# Editing a nanobody against a bacterial DUF4365 protein

The starting design is a nanobody that lies edge to edge with a strand of its target, a bacterial DUF4365 domain-containing protein.

Target sequence: MFDYGIDGEVEFRDNSGQPSGRKIYVQLKSGNSYLRTRRSDGREIFDVKHERHLEYWLSQPVDVFLVIRQTDERTGEQTIRWMNVTSYLKNRSDKQSRQIVFDGEPLTMKAVWTLRDDYFPRRSSS

Starting nanobody: QVQLVESGGGLVRTGGSLRLSCAASGSIDKDNLRKWYRQAPGLQREWIATIISDYMIMYASSVEGRFTGSRENEETVYLYLNNLEPEDTAVYYCEVYELGTGRSYWGQGTQVTVSS

Predicted structure:
């Protein structure tokens, strides 16, 4: 059983509400222990225990998103941030690093609409 | 102020189907996620599905292809359970997660029992 497998998928529906056949995969993490601050540059880091987990994500037929939910221990406020980890892994310079620099954006309805538009681009209104 | 009511559970035979309903009332931010979970006796609560929007529904790998989420309106979502097996026996819970506040609200659950 892999800690870094695929937890689920997002099904995209077309404008008529029907399954489109398009999807992304998600890896879901809830808790405050999944990210650490790297001393050298202050970046948030998601550590992967084995290089094969990165290879597994890259081998998927669709993009994998890393989704992290954290709770502010002082206020109880929860936040959800998400990041296209497939694109990150493909574009980074150090392909063998087991550290993912997590630059995930907050989950908002704007972010949701933007992600959907990547798979169903807005048609030119005419 | 927010109230969530799950319904539609019951006893069904292996291979059967059910439709679960989650109705929310009260002052709920319209930018919210509607999530489904289940908990079998002696096990941890398991996430099943999240209705992100009318166009984007997230499913756990364990139920992909058998369960379908939908939104009826701003107050009510459904979870269609198909091809049920005895291991699907659990109490099914609905959560509303408000994106703006980060607050969650939970229902009391509805029992699903699948007999062989």
């Amino acid at each position: 059983m892999f800690d870094y497998g695929i937890d689920g998928e997002v099904e995209f529906r077309d404008n008529s509400g029907q399954p489109s056949g398009r999807k992304i995969y998600v890896q879901l993490k809830s808790g405050n222990s999944y990210l650490r601050t790297r001393r050298s540059d202050g970046r948030e880091i998601f550590d992967v225990k084995h290089e094969r987990h990165l290879e597994y994500w890259l081998s998927q037929p669709v993009d994998v998103f890393l989704v992290i939910r954290q709770t502010d221990e002082r206020t109880g406020e929860q936040t959800i941030r998400w990041m296209n980890v497939t694109s990150y892994l493909k574009n980074r310079s150090d392909k063998q690093s087991r550290q993912i620099v997590f630059d995930g954006e907050p989950l908002t309805m704007k972010a949701v609409w933007t992600l959907r538009d990547d798979y169903f681009p807005r048609r030119s209104s005419s | 102020q927010v109230q969530l009511v799950e319904s539609g559970g019951g006893l069904v035979r292996t291979g059967g189907s059910l439709r679960l309903s989650c109705a929310a009332s009260g002052s709920i931010d319209k930018d919210n996620l509607r999530k489904w979970y289940r908990q079998a006796p002696g096990l941890q609560r398991e996430w099943i599905a999240t209705i992100i929007s009318d166009y984007m529904i997230m499913y756990a790998s364990s139920v992909e292809g058998r369960f379908t989420g939908s939104r009826e309106n701003e107050e009510t979502v459904y979870l269609y359970l198909n091809n049920l097996e005895p291991e699907d026996t659990a109490v099914y819970y609905c959560e509303v997660y408000e994106l703006g506040t980060g607050r969650s609200y939970w229902g009391q659950g509805t029992q699903v029992t699948v007999s062989s």

Residues are numbered sequentially along each chain, not by an antibody scheme. Everything said here about structures and binding comes from computational prediction, not measurement.

In the binder's CDR2, Tyr55, Ile57 and Tyr59 form backbone hydrogen bonds with the target's Arg13, Glu11 and Glu9, respectively. Between them, Met56 and Met58 rest on a hydrophobic surface around target Val10, and nearby Ile52 meets target Val112. Framework Ser61 bonds to the target backbone from Ile6 to Gly8, while Tyr97 of CDR3 lies against the target's Gln78 and Ile80.

Each trial edits the parent sequence, meaning the best design so far, and is compared with it.

## p.Tyr55Arg

What happens when arginine replaces the CDR2 tyrosine that leans on the target's Arg116? Predicted binding is weaker. Arg55 keeps the backbone bond to target Arg13 and adds a hydrogen bond to Asn15, but it also brings positive charge next to Arg116. Repulsion probably outweighs the gain, and the tyrosine stays.

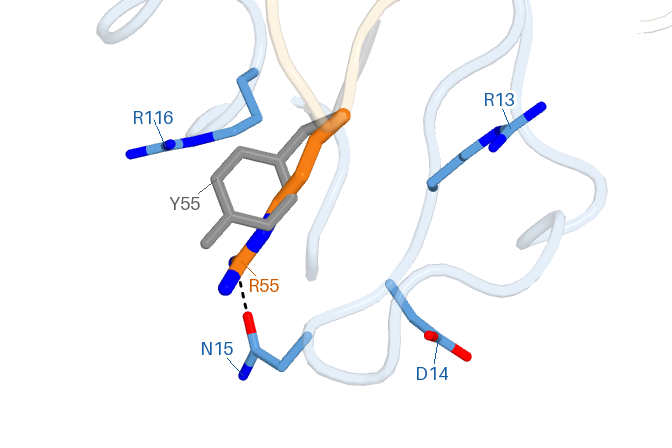
The p.Tyr55Arg edit near Arg13, Asp14, Asn15 and Arg116, with the old side chain gray, the new one orange and target residues blue. Each close-up shows one of several predicted models, with close polar atoms joined by dashes; the text follows the consensus of the predictions, so the two can differ.

## p.Tyr55Asn

How does a small, neutral asparagine fare in the same place? It scores far below the parent sequence, and the model cannot place this binder with confidence. There are no reliable new contacts to read, though losing the ring that lies along target Arg116 is a plausible cause.

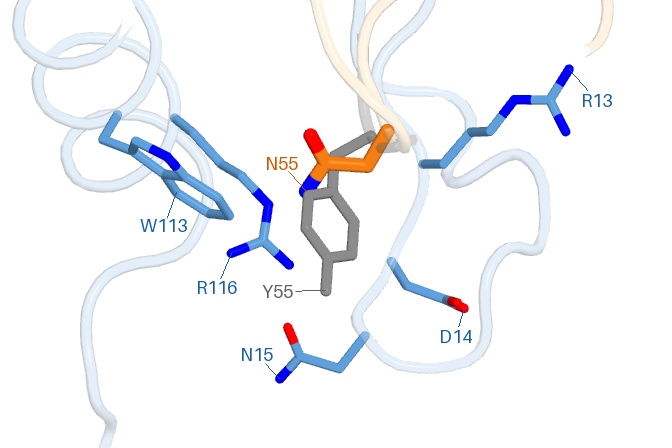
The p.Tyr55Asn edit with target Arg13, Asp14, Asn15, Trp113 and Arg116.

## p.Gly102Ser

What does giving this CDR3 glycine a side chain do? The variant ranks worse. Gly102 only grazes the target's Gln78, whereas serine presses against Glu77 and Gln78 and bonds to the latter's backbone. The added contacts do not explain the result; perhaps the loop needs glycine's flexibility.

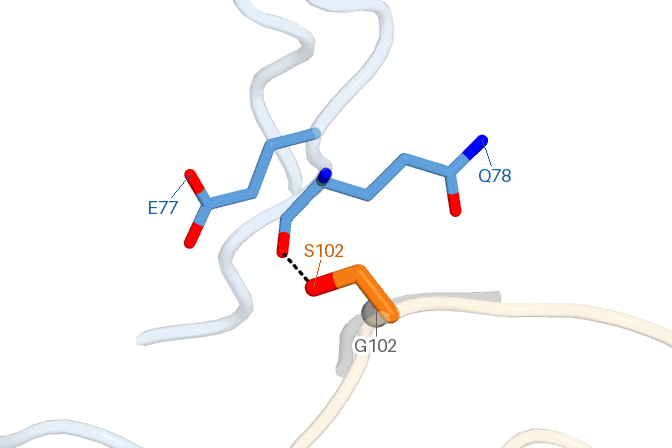
The p.Gly102Ser edit beside target Glu77 and Gln78.

## p.Ile52Met

How does methionine compare with isoleucine at this CDR2 position? The variant is predicted to bind more tightly. Ile52 reaches only the target's Val112, while Met52 also reaches Val10 and Trp82. Its longer, flexible chain seems to fill this hydrophobic hollow better. Elsewhere, binder Tyr55 gains contact with target Asn15, and binder Leu99 with target Thr108. Met52 joins the parent sequence.

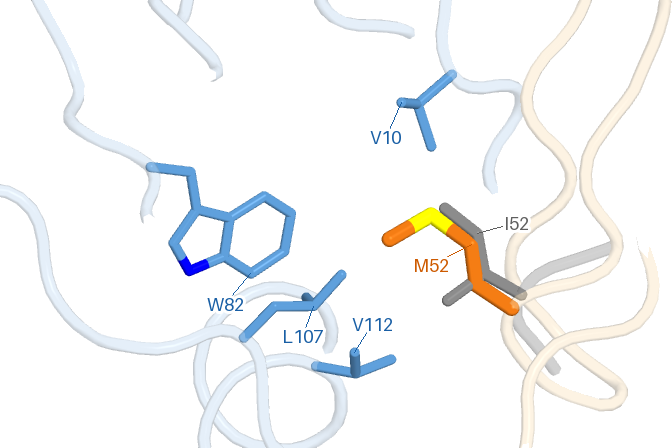
The p.Ile52Met edit among target Val10, Trp82, Leu107 and Val112.

## p.Leu33Arg

What if this CDR1 leucine becomes arginine? The modelled interface deteriorates sharply, and no dependable binding arrangement emerges. Leu33 only brushes the target's Leu107, but the surroundings are largely hydrophobic and may leave little room for a long, charged side chain.

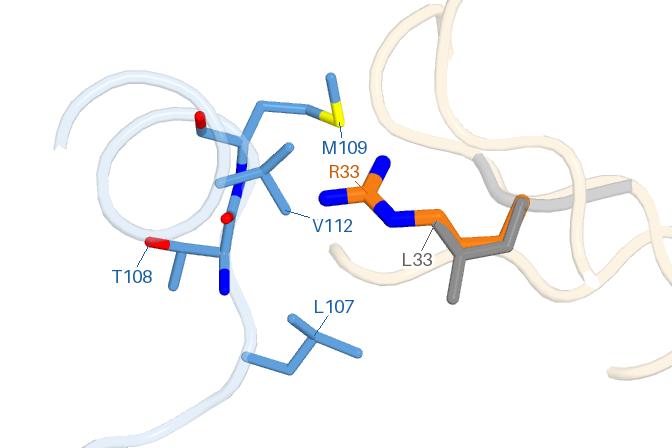
The p.Leu33Arg variant laid onto the earlier design's pose, with target Leu107, Thr108, Met109 and Val112.

## p.Met52Val

What comes of shortening the binder's Met52 to valine? Predicted binding is much weaker. Valine keeps target Val112 but loses Val10 and Trp82, which supports the idea that reach matters here. Other contacts shift too: binder Met56 trades target Arg116 for Trp82, and binder Met58 leaves target Val26. A new salt bridge from binder Glu95 to target Arg69 does not rescue the variant, so Met52 stays.

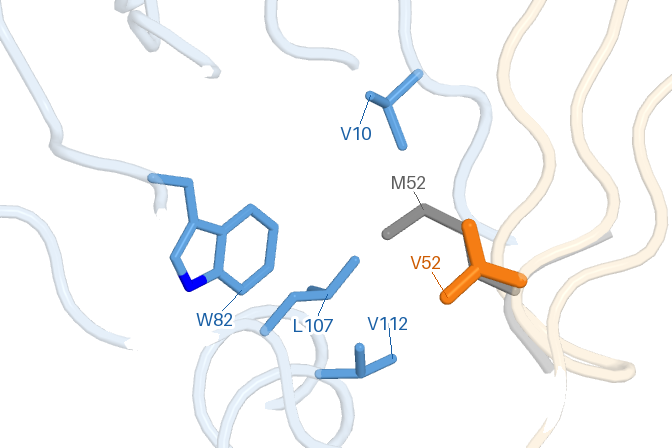
The p.Met52Val edit among target Val10, Trp82, Leu107 and Val112.

## p.Ser104Met

Does a longer side chain at this CDR3 position make a difference? The variant scores level with the parent sequence. Methionine settles against the target's Gln78, which serine only skims, but covering this polar residue apparently earns little. Ser104 is retained.

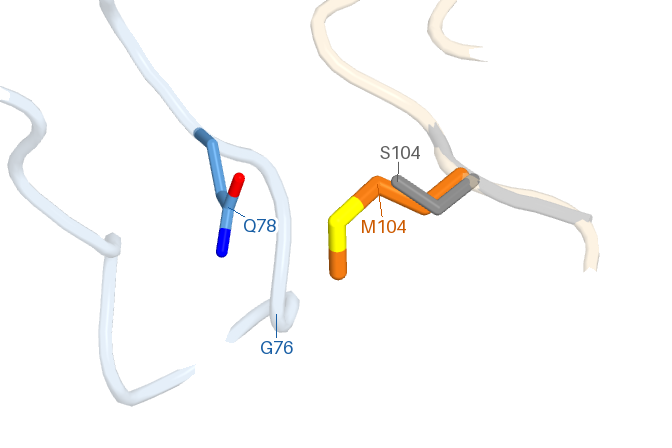
The p.Ser104Met edit near target Gly76 and Gln78.

## p.Tyr55Arg with Met52 in place

How does arginine at binder position 55 fare in the current parent sequence? It is again predicted to bind more weakly. Tyr55 now rests against the target's Asp14, Asn15 and Arg116. Arginine touches Arg13 and hydrogen-bonds to Asn15, but gives up the packing with Asp14 and Arg116 while still placing its charge near the latter.

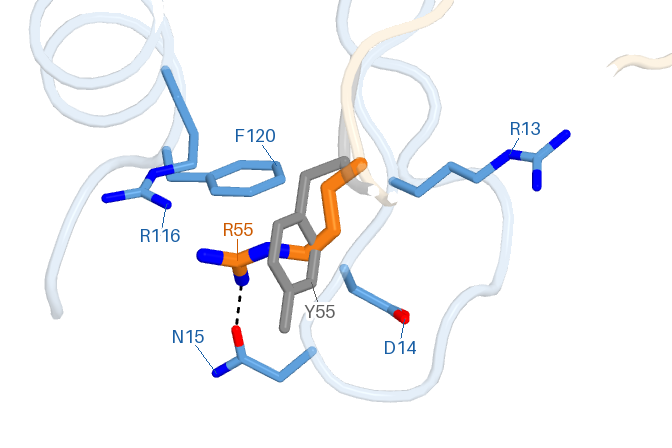
The p.Tyr55Arg edit with target Arg13, Asp14, Asn15, Arg116 and Phe120.

## p.Ile57Arg

What does arginine do in the middle of the binder's paired strand? It ranks far worse, leaving the model unsure where the binder sits. Ile57 bonds to the backbone of target Glu11 and lies against Arg13. Arginine might repel Arg13, and it lacks the branched shape that suits a strand, though neither explanation can be checked here.

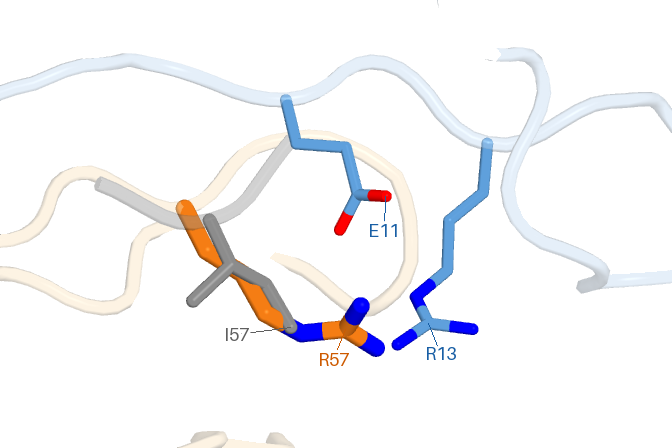
The p.Ile57Arg edit beside target Glu11 and Arg13.

## p.Ser104Thr

What about adding a methyl group to the binder's Ser104? Predicted binding is essentially unchanged. Threonine, like serine, makes only glancing contact with target Gln78, and the edit is not kept.

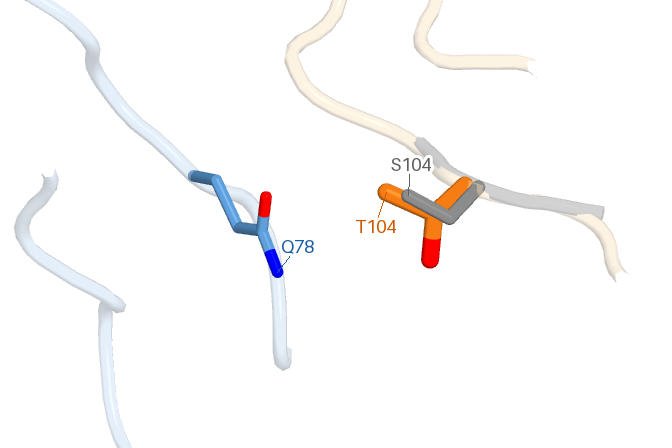
The p.Ser104Thr edit beside target Gln78.

## p.Tyr55Asp

How does a negative charge at binder position 55 behave near the target's arginines? The variant scores far below the parent sequence. Aspartate keeps the backbone bond to target Arg13 but loses the packing against Asp14, Asn15 and Arg116, and forms no salt bridge. Binder Ser61 also loses its bond to target Ile6. With both short replacements faring worse than arginine, a large side chain seems important here, preferably an uncharged one.

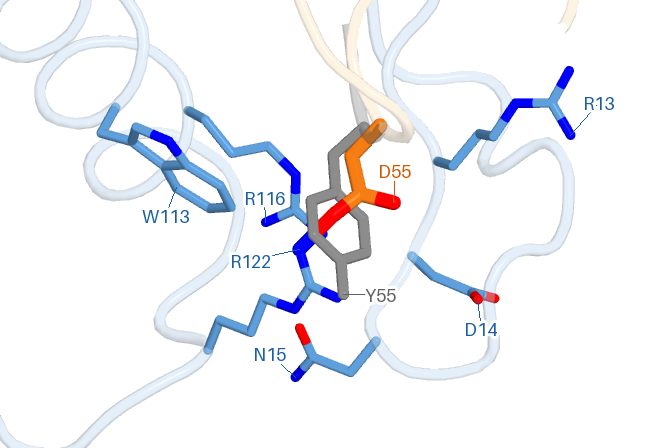
The p.Tyr55Asp edit with target Arg13, Asp14, Asn15, Trp113, Arg116 and Arg122.

## p.Tyr97Leu

What follows when this CDR3 tyrosine becomes leucine? The modelled interface improves. Leucine gives up tyrosine's hydrogen bond to the backbone of target Gln78 but still rests against Gln78 and Ile80. Meanwhile, target Leu107 gains contact with binder Met52 and loses it with binder Leu99. The smaller side chain may let the surfaces settle together better, although the contacts alone do not establish that. Leu97 is carried forward alongside Met52.

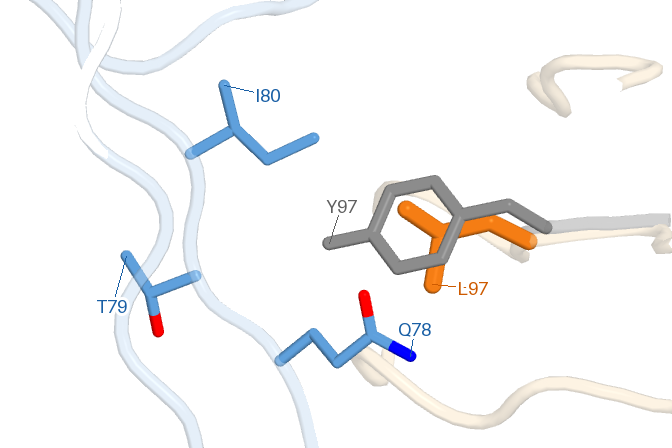
The p.Tyr97Leu edit near target Gln78, Thr79 and Ile80.

## p.Ser104Asn

How does an amide at binder position 104 compare? It ranks about even with the parent sequence, in which Ser104 now hydrogen-bonds to target Gln78. Asparagine simply leans on that residue. A salt bridge forms between binder Glu95 and target Arg69, while the one between binder Arg103 and target Glu77 disappears. These changes may offset each other, and serine remains.

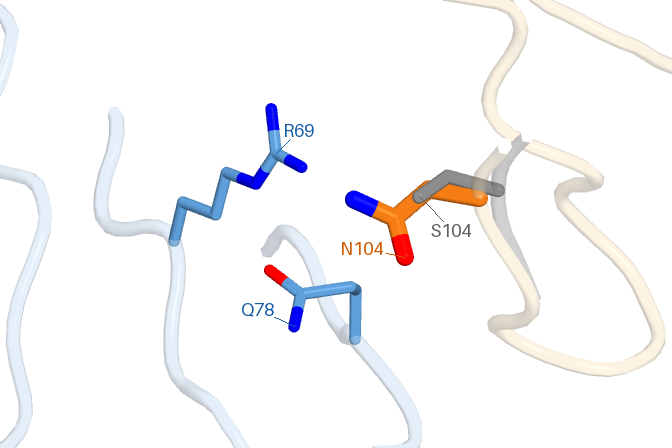
The p.Ser104Asn edit near target Arg69 and Gln78.

## p.Asp54Gln

What is the effect of removing this CDR2 negative charge? Predicted binding holds steady. Both aspartate and glutamine sit at the fringe of the interface, hardly reaching target Arg13. Binder Met58 loses contact with target Leu28 at no evident cost. The parent sequence keeps Asp54.

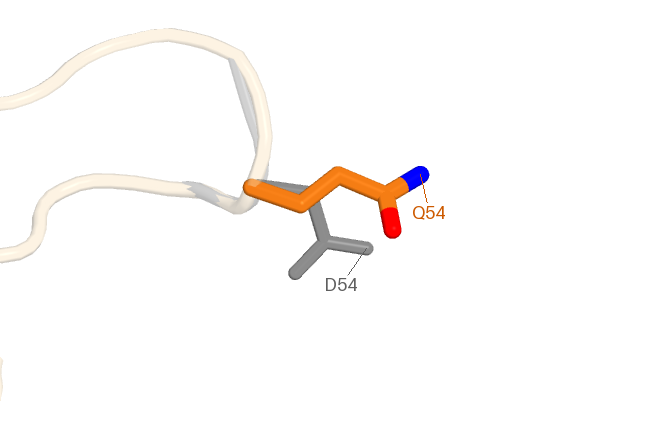
The p.Asp54Gln edit, with no target residue close enough to be drawn.

## p.Glu95Lys

What does reversing the charge at the base of CDR3 do? The variant is predicted to bind far more weakly. Glu95 hydrogen-bonds to target Gln78; lysine loses that bond and sits near target Arg69, which already has the binder's Lys35 close by. Crowding positive charges is a likely cause. Binder Met52 and Met58 also lose contact with target Leu107 and Leu28, respectively.

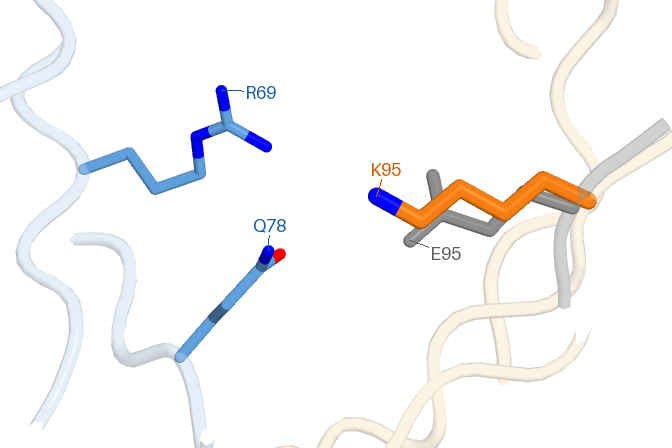
The p.Glu95Lys edit near target Arg69 and Gln78.

## p.Ile57Ala

What if the binder's Ile57 is trimmed to alanine? The modelled interface deteriorates substantially. The backbone bond to target Glu11 survives, but the side-chain contact with Arg13 goes. Binder Met52 also slips from target Val10, and binder Met58 from target Leu28. Taken with the arginine result, this suggests that isoleucine's branched, hydrophobic bulk steadies the paired strand.

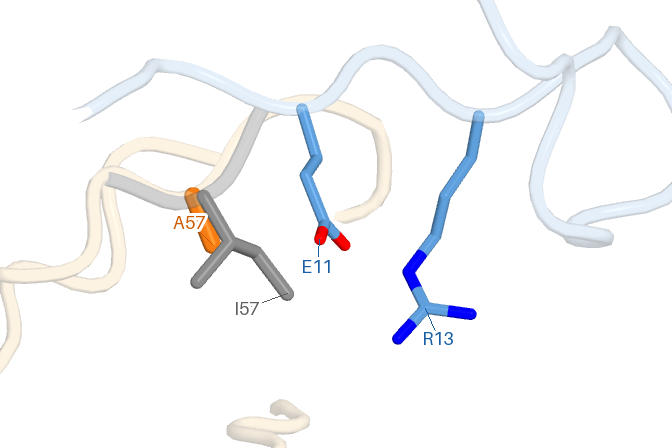
The p.Ile57Ala edit beside target Glu11 and Arg13.

## p.Glu95Asn

How does a neutral residue do at binder position 95? It scores on a par with the parent sequence and is not adopted. Asparagine makes no consistent contact with the target, so glutamate's bond to Gln78 appears dispensable. That points to lysine's added charge, more than the lost bond, as the earlier problem.

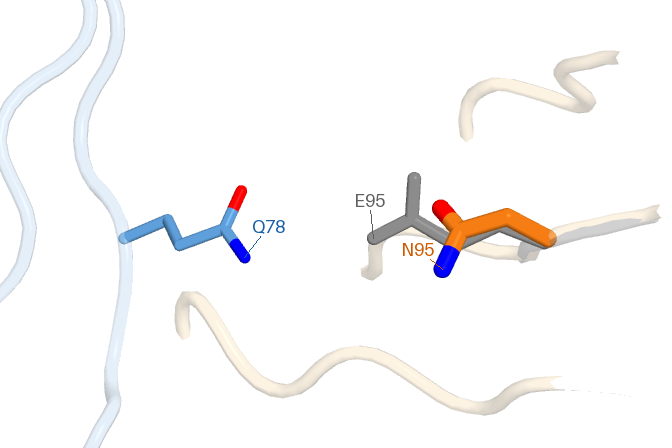
The p.Glu95Asn edit near target Gln78.

## What this target wants from a binder

The best design carries p.Ile52Met and p.Tyr97Leu. It ranks far better than the starting nanobody, and its interface is predicted with confidence.

Final nanobody: QVQLVESGGGLVRTGGSLRLSCAASGSIDKDNLRKWYRQAPGLQREWIATIMSDYMIMYASSVEGRFTGSRENEETVYLYLNNLEPEDTAVYYCEVLELGTGRSYWGQGTQVTVSS

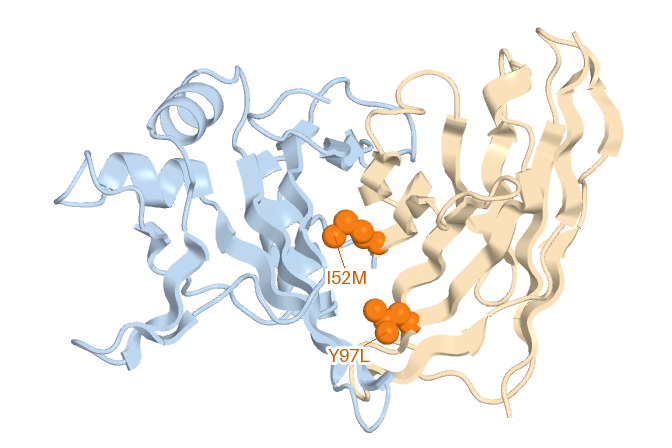
The final complex, with the target pale blue, the binder pale orange and the side chains that differ from the start as orange spheres.

The predictions favor a CDR2 strand paired with the target from Glu9 to Arg13, with a large, uncharged tyrosine at binder position 55 and a branched, hydrophobic isoleucine at 57. At 52 they favor methionine, long enough to reach the target's Val10, Trp82, Leu107 and Val112. Binder Met56, Met58 and Ser61 also carry the modelled interface, though none is edited here.

In CDR3, the predictions prefer leucine to tyrosine at 97, against target Gln78 and Ile80, and glycine to serine at 102. Binder positions 54 and 104 tolerate the replacements tried, and 95 accepts glutamate or asparagine.

The changes to avoid, by these predictions, are shorter side chains at binder positions 52, 55 and 57, and positive charge at 33, 55, 57 or 95, where it faces either a hydrophobic patch or one of the target's arginines.